Side-chain swaps in a minibinder for molybdopterin synthase

The starting design is a 94-residue minibinder that lays its beta sheet against the catalytic subunit of molybdopterin synthase from leotiomyceta. Every structure and outcome here reflects a prediction model's reading of the interface, and none was measured in a lab.

Target sequence: MSSTTPTTEPDQLPPHLDPQTYPRTTTNPTLNTHITLTYHPLDPTSALSKISSPNAGANVLFLGTTRNSFEDRPVAQLSYTAYPPLALKTLSKIAEDAVAKHELLGVVIGHRLGDVPIGESSIVIAVSAGHRGAAWRAGEEVLELCKEKAEIWKKEVFVDGQGEWRANRDRDAEGKLVQG

Starting binder: NDLLFVADNGDVRVVFDELDDGSYVLLVALRRGGRVVSVYIFEFDASDETVSEILDYLRSLDLDNFDIDDLMRNFFAITPGIEIRLWILDMNRQ

Here is the predicted structure of the unmutated complex.
């Protein structure tokens, strides 16, 4: 007669919610695109250096930062959640299509997950191109597509302790709420 | 690099795709008034036959009369005995 001791295995965090499984990076060296999802602060200087080129006459950098208010309510922080298997795929396609469409020399997209305090950046986009016109147009287009399509969701956490989840594209380029 | 299925009417987005490791994901995002209310993520392994049944079901969806509870019941009914990892991000707070 045998007595079996049950083996207890700890409950696993889902991998996409476990900060220890980050950063998650996808790079296309042919097109010079670099995608990163991370729980750590973003590094804009590192982003620019990844796409540095003697052929680049222009580099554009965009940082999306946490503001201290939303609809006149004070915001304490933003919190971001992603589904990386789809988000990495989506962001990679956005970057690669931008390289082809605008003849870019490189694209970086980095997104911070988890709690992003006031004044810290949740997204960095860096674009290098031969000339400034293409760099600006591509930078804006990449940002808008990321907000529209990426499987990354944000929650504003207000100082009164309430929060609302929103799609990433909740404001237009003028800061006006996109009507639902 | 195309999704196996996608449909989006502004209030409901449904995505079905094969992941790099050969498993599958069904993702359903619900939005109301410009706000994401909830996201349902189902990860699972499935045979080609089961994938075909899922696709047939998803193609039959009427997003204008969508009910997440009906979707879950039908999805679980066509995936008997399959271990499904489910996350629900419930974001609908005041």
């Amino acid at each position: 007669m045998s007595s079996t001791t049950p083996t207890t295995e700890p409950d696993q965090l889902p991998p996409h919610l476990d900060p220890q499984t980050y950063p998650r990076t996808t790079t296309n060296p042919t097109l010079n695109t670099h995608i990163t999802l991370t729980y750590h602060p973003l590094d804009p200087t590192s982003a620019l250096s990844k796409i540095s080129s003697p052929n680049a006459g222009a580099n554009v950098l965009f940082l999306g930062t946490t503001r201290n208010s939303f609809e006149d309510r004070p915001v304490a922080q933003l919190s971001y959640t992603a589904y990386p298997p789809l988000a990495l795929k989506t962001l990679s396609k956005i970057a690669e299509d931008a390289v082809a469409k605008h003849e870019l020399l490189g694209v970086v997209i980095g997104h911070r997950l988890g709690d992003v305090p006031i004044g810290e950046s949740s997204i960095v986009i860096a674009v290098s191109a031969g000339h400034r016109g293409a760099a600006w147009r591509a930078g804006e287009e990449v940002l808008e597509l990321c907000k529209e399509k990426a499987e990354i969701w944000k929650k504003e956490v207000f100082v009164d302790g309430q929060g609302e989840w929103r799609a990433n594209r909740d404001r237009d380029a003028e800061g006006k709420l996109v009507q639902g | 690099n195309d999704l196996l299925f996608v449909a989006d009417n502004g209030d409901v987005r449904v995505v079905f795709d094969e992941l790099d490791d050969g498993s599958y994901v069904l993702l359903v995002a619900l939005r109301r008034g410009g706000r994401v209310v909830s996201v349902y993520i189902f990860e699972f392994d499935a045979s080609d036959e089961t994938v075909s049944e899922i696709l047939d079901y998803l193609r039959s969806l009427d997003l204008d009369n969508f009910d997440i509870d009906d979707l879950m019941r039908n999805f679980f009914a066509i995936t008997p005995g399959i271990e499904i990892r489910l996350w629900i991000l419930d974001m609908n707070r005041q």

The binder's Leu19, Val25, Leu27 and Ile41 cover a patch formed by target Tyr83, Pro85 and Leu86. Its Leu27, Val36, Val39, Leu89 and Met91 gather around target Trp153, and its Trp87 rests on target Pro14 and His16. Binder Asp17 forms a salt bridge with target Lys89, and binder Glu43 hydrogen-bonds to target Tyr83. Each variant is built on the current lead, initially this design, and compared with it.

1. What does Leu19Phe/Arg31Tyr/Val39Phe do? The model rates it far less likely to bind. Leu19 lay against target Pro85 and Val39 against target Trp153, while Arg31 had no regular partner. The variant cannot be placed reliably. Bulky rings may crowd the interface, but the three effects cannot be separated here.

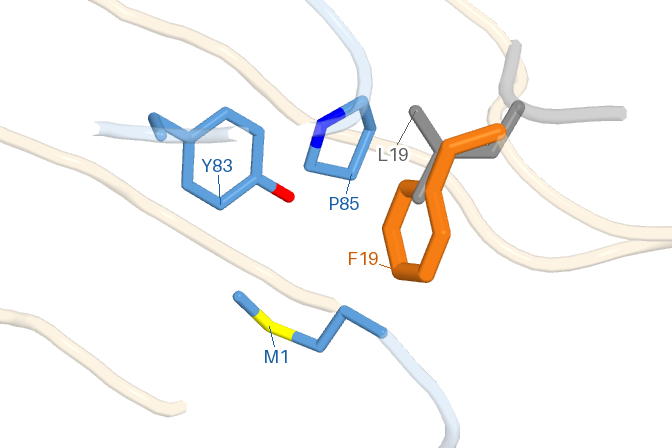
Leu19Phe is shown with the old side chain in gray, the new one in orange, and target Met1, Tyr83 and Pro85 in blue. Only one of the repeated predictions is pictured each time, with dashes for its possible hydrogen bonds; the description keeps to bonds found in a majority of the models.

2. How does Glu43Val fare? It is expected to be a weaker binder. Glu43, on the fourth strand, both leaned on target Tyr83 and hydrogen-bonded to it. Valine is shorter and its side chain cannot make that bond, which may be why no dependable binding position emerges.

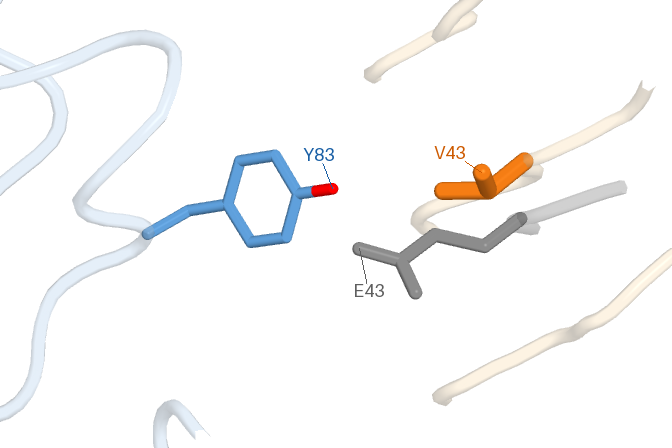
Glu43Val is shown beside target Tyr83.

3. What about Trp87Val, on the fifth strand? This variant is inferior by the score. Tryptophan spread its broad ring over target Pro14 and His16, and with valine the binder's placement becomes uncertain. Valine may be a poor match for that patch.

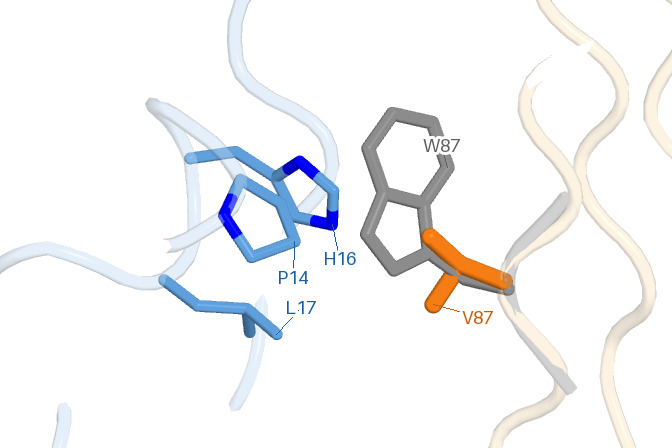
Trp87Val is overlaid on the earlier pose, near target Pro14, His16 and Leu17.

4. What comes of Asp17Glu/Trp87Phe? A much weaker binder is expected. The swaps keep the negative charge that faced target Lys89 and an aromatic ring where the binder met Pro14 and His16, yet the model cannot settle on a complex. Reach and shape may matter, though either swap could be responsible.

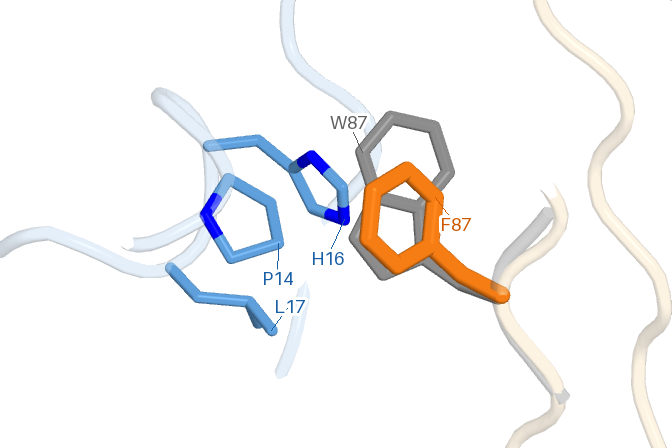
Trp87Phe is overlaid on the earlier pose, with target Pro14, His16 and Leu17.

5. And Arg31Tyr alone? By the model, it is far less likely to bind, and its placement is unreliable. Arg31, on the third strand, had no consistent hold on the target, so contacts do not explain the drop. This swap could account for much of the first variant's result.

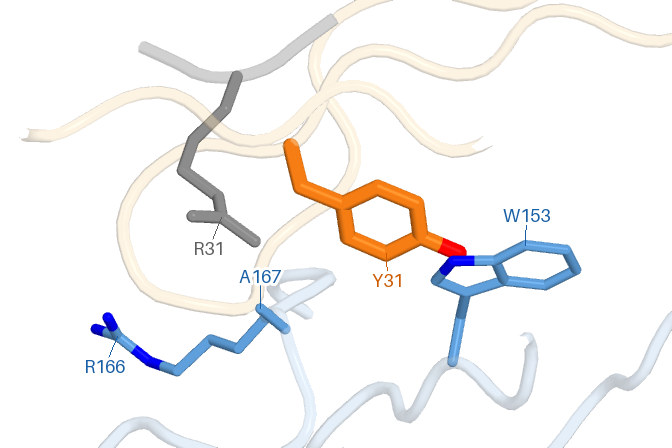
Arg31Tyr is overlaid on the earlier pose, near target Trp153, Arg166 and Ala167.

6. What happens with Phe76Tyr, in the second helix? It is superior by the score and becomes the current lead. The swap adds a hydroxyl group and the binder shifts, but neither ring touches the target consistently, leaving the cause unclear.

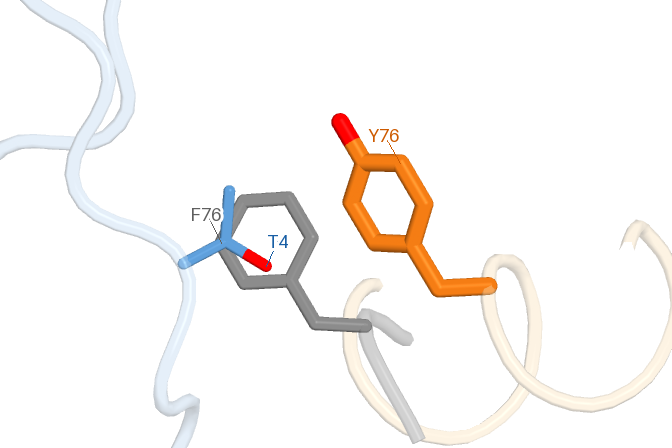
Phe76Tyr appears with target Thr4.

7. Does Tyr40Gln/Arg73Tyr/Trp87Thr change the picture? It is about level by the score, so the current lead stays. Positions 40 and 73 have no lasting target contact before or after. In a shifted pose, Thr87 keeps target His16 but gives up Pro14. A large ring at 87 is apparently dispensable in this combination.

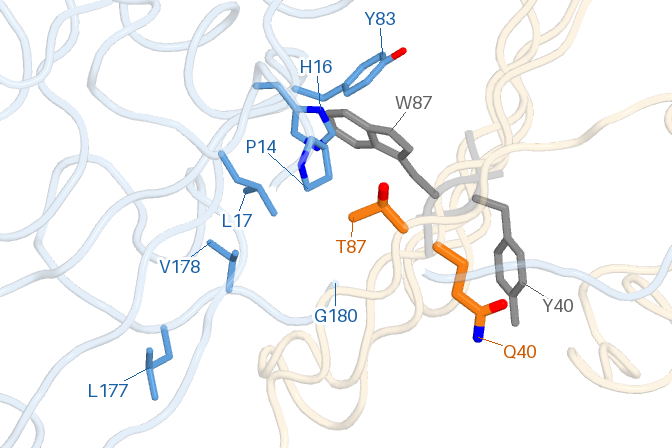
Trp87Thr and Tyr40Gln are drawn with target residues including Pro14, His16 and Tyr83.

8. Where does Leu19Tyr/Ile88Lys land? The model finds it less likely to bind. Tyr19 keeps the contact with target Pro85 and adds packing and a hydrogen bond to Tyr83. As the binder moves, position 88 goes from grazing target Arg171 to grazing Arg166. A lysine near arginine may be unfavorable, but neither swap is tested alone.

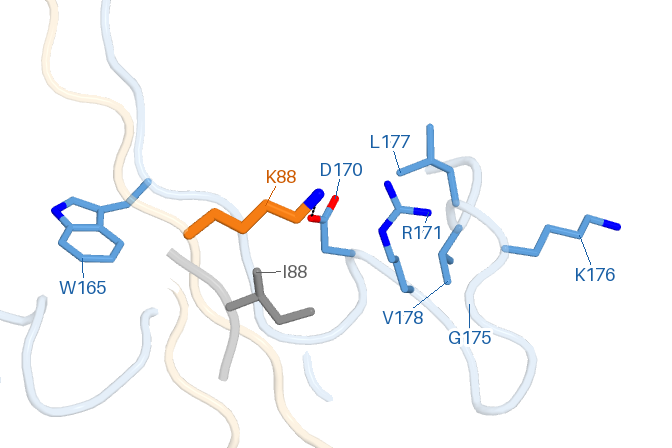
Ile88Lys is shown among target residues including Trp165, Asp170 and Arg171.

9. How does Leu27Ile/Tyr40Val/Asp90Tyr compare? By the score, it is inferior. Ile27 still meets target Tyr83 and Leu86 but no longer reaches Trp153, possibly because isoleucine branches closer to the backbone. Position 40 remains without a partner, and 90 still only brushes target Trp165. The shifted binder picks up contacts with target Pro15, Glu164 and Arg166, while its Val15 leaves target Leu86.

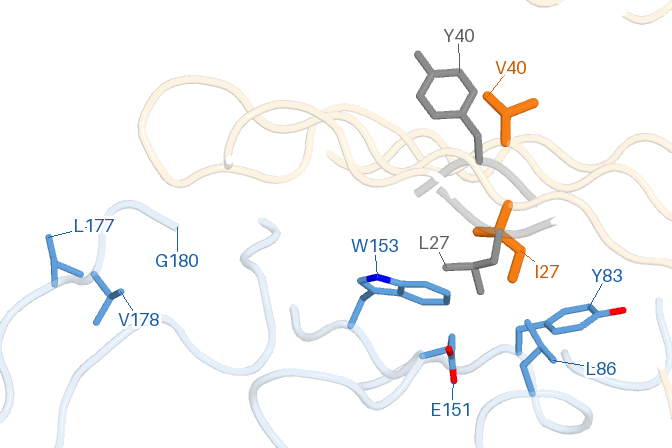
Leu27Ile and Tyr40Val appear with target residues including Tyr83, Leu86 and Trp153.

10. What do the binder swaps Leu86Gln/Gln94Leu bring? The pair is expected to give a stronger binder and is carried forward. Position 86 merely skims the target, at Pro6 before and Thr8 after. At the binder's tail, Leu94 settles on target Trp165, where glutamine had no stable contact. The pose adjusts, bringing binder Leu19 against target Leu86 and binder Arg35 against target Glu164. The added packing may help, though the credit belongs to the pair.

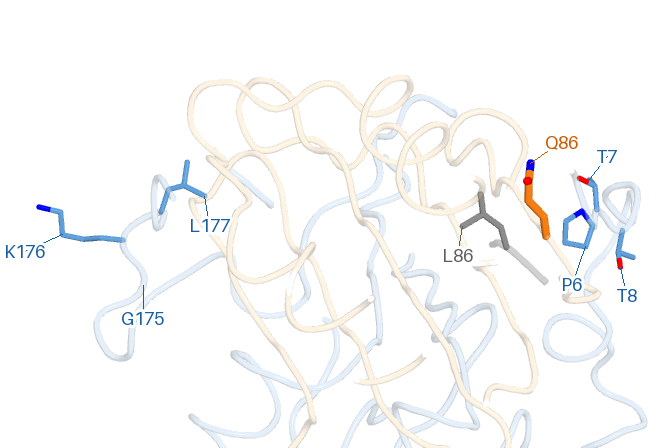
Binder Leu86Gln is drawn with target residues including Pro6, Thr7 and Thr8.

11. What follows from Leu94Met? It is about as likely to bind, by the model, and is not kept. Methionine does not hold on to target Trp165, and the repositioned binder loses other contacts, including its Arg35 salt bridge to target Glu164. That argues against Leu94's packing being the whole reason for the previous gain.

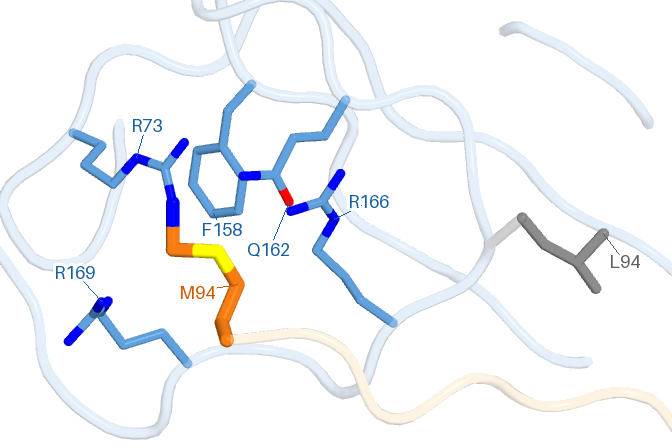
Leu94Met is shown with the old binder laid onto the new pose, near target residues including Phe158, Gln162 and Arg166.

12. How does Leu4Pro/Val15Ile/Glu83Arg turn out? The model judges it more likely to bind, making it the current lead. Val15, on the second strand, only brushed target Leu86, whereas isoleucine, one carbon larger, fits against both Leu86 and Glu151. That is a plausible source of the gain, although the loop swaps at binder positions 4 and 83 could contribute without any regular target contact.

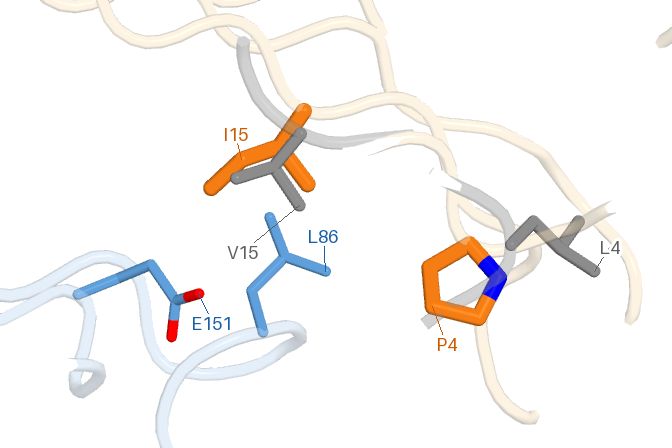
Val15Ile and Leu4Pro are shown with target Leu86 and Glu151.

13. What is the effect of Pro80Ala/Trp87Tyr/Leu94Gln? Predicted binding is much the same, and the current lead stands. Trp87 lay on target Pro14 and Pro15, while tyrosine meets Pro14, His16 and Tyr83. Position 94 loses target Trp165 and a backbone hydrogen bond to Lys155, and 80 stays unengaged. Binder Leu89 gains target Trp153 as Ile15 and Arg35 shed contacts, so gains and losses may cancel.

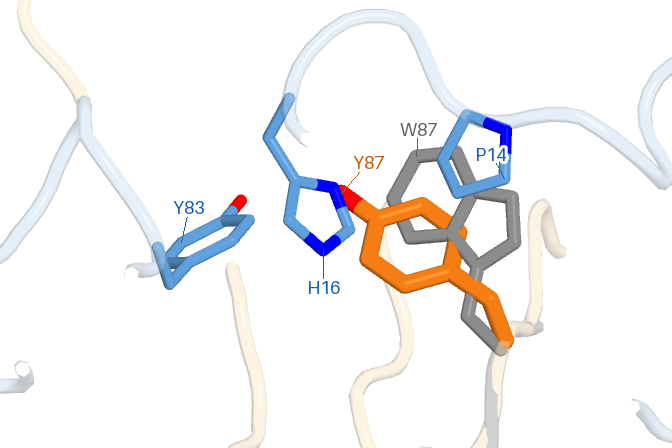
Trp87Tyr appears by target Pro14, His16 and Tyr83, with the old binder laid onto the new pose.

14. Does Asn92Trp make a difference? By the score it is roughly equal, and it is set aside. Asn92, in the binder's tail, had no fixed partner, and the large new ring only grazes target Lys155. The binder shifts, parting its Leu19 from target Leu86 and its Arg35 from target Glu164 at no clear net cost.

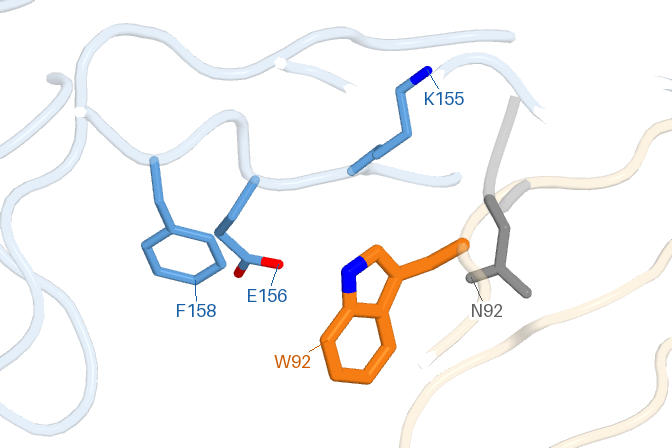
Asn92Trp is drawn near target Lys155, Glu156 and Phe158, with the old binder laid onto the new pose.

15. What about the loop swaps Gly10Ser/Pro80Val? The modelled chance of binding is about unchanged, so neither is adopted. Position 10 loses a faint touch on target Gly180, and 80 gains one on target Ala173. The binder sits differently, but both sites remain peripheral.

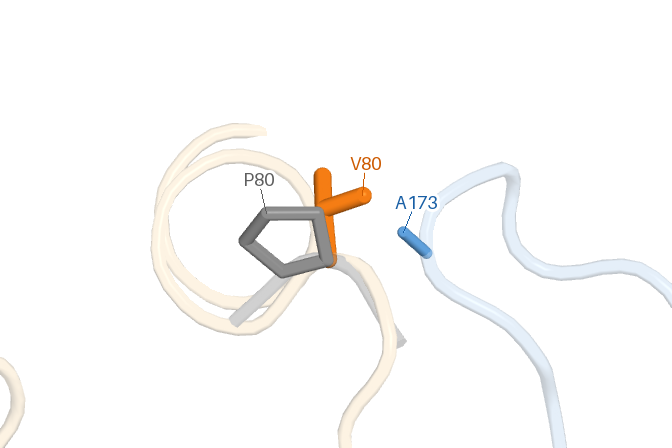
Pro80Val is shown near target Ala173, with the old binder laid onto the new pose.

16. How does Arg35Asp/Val39Ile perform? It is expected to bind about equally well and does not replace the current lead. Arg35 formed a salt bridge with target Glu164 but also lay near the positive Arg166. Asp35 has its own like-charged neighbor, target Glu156. Ile39 keeps valine's contact with target Trp153, while binder Val36 and Met91 lose their backbone hydrogen bonds to target Trp165.

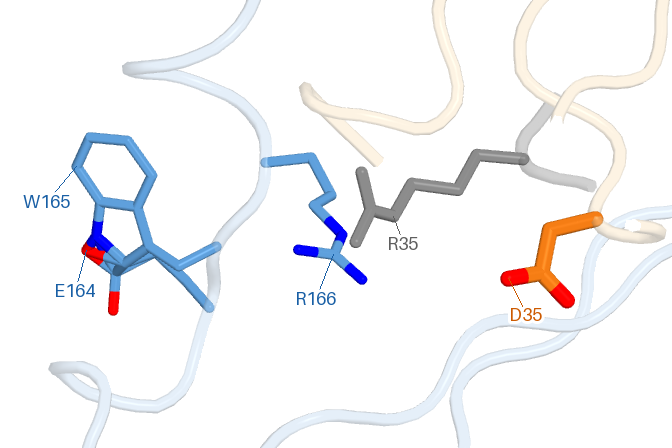
Arg35Asp appears with target Glu164, Trp165 and Arg166.

17. What results from Ile15Tyr/Pro80His/Trp87Val? It is far inferior by the score. Tyr15 retains target Leu86 but loses Glu151, Val87 meets target Pro14 and His16 instead of Pro14 and Pro15, and position 80 still has no regular partner. Valine at 87 also hurt on its own, making it a suspect, but these modest contact changes do not explain so large a fall.

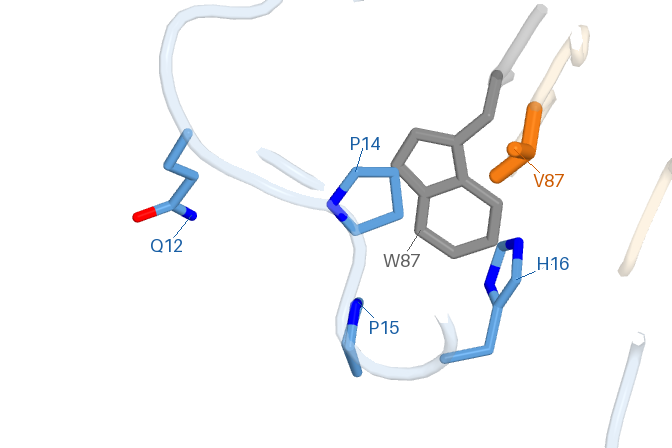
Trp87Val is shown with target Gln12, Pro14, Pro15 and His16.

18. What does Arg35Asp do by itself? The model sees it as about equally likely to bind, and the current lead remains. The binder takes a different pose, in which Asp35 has no lasting target contact. Arginine's attraction to target Glu164 may have been offset by repulsion from Arg166, leaving little to lose.

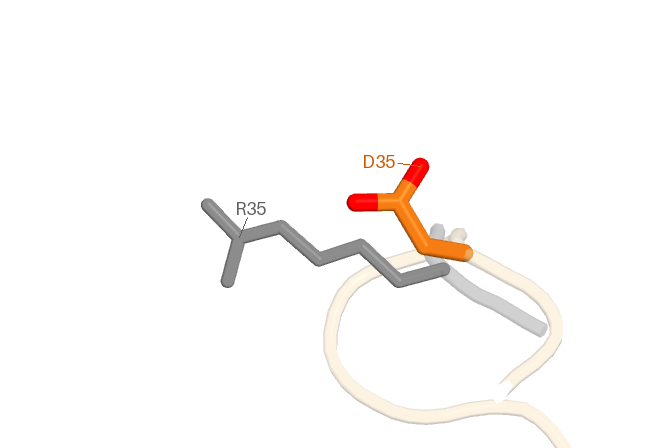
Arg35Asp is shown with the old binder laid onto the new pose and no target residue close enough to draw.

The best design overall is variant 12, which carries Leu4Pro/Val15Ile/Phe76Tyr/Glu83Arg/Leu86Gln/Gln94Leu. It is expected to be a much stronger binder than the start, and its interface is predicted with confidence.

Final binder: NDLPFVADNGDVRVIFDELDDGSYVLLVALRRGGRVVSVYIFEFDASDETVSEILDYLRSLDLDNFDIDDLMRNFYAITPGIRIRQWILDMNRL

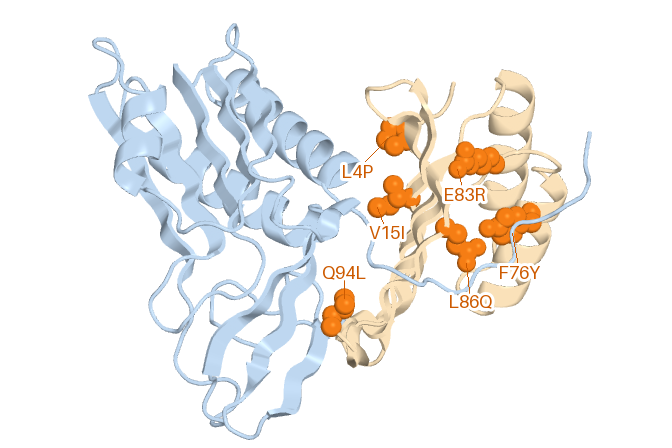
The final complex shows the target in pale blue and the binder in pale orange, with side chains that differ from the start as orange spheres.

For this target, the predictions favor a sheet of medium-sized hydrophobic side chains. Binder Ile15, Leu19, Val25, Leu27 and Ile41 cover the target's Tyr83, Pro85 and Leu86 patch, while Leu27, Val36 and Val39 meet its Trp153. Polar partners flank this core: binder Glu43 hydrogen-bonds to target Tyr83, and binder Asp17, never swapped alone, pairs with target Lys89. Binder Val36, Met91 and Leu94 engage target Trp165, although this edge is forgiving, with substitutions tolerated at 35 and 94.

At binder position 87, the predictions accept tryptophan, or tyrosine or threonine alongside other swaps. They also favor Tyr76 and Arg31, for reasons the contacts do not reveal. They disfavor valine at 43 or 87 and tyrosine at 31. New aromatic rings at 15, 19 or 39 deserve caution too, though that evidence comes only from combined swaps.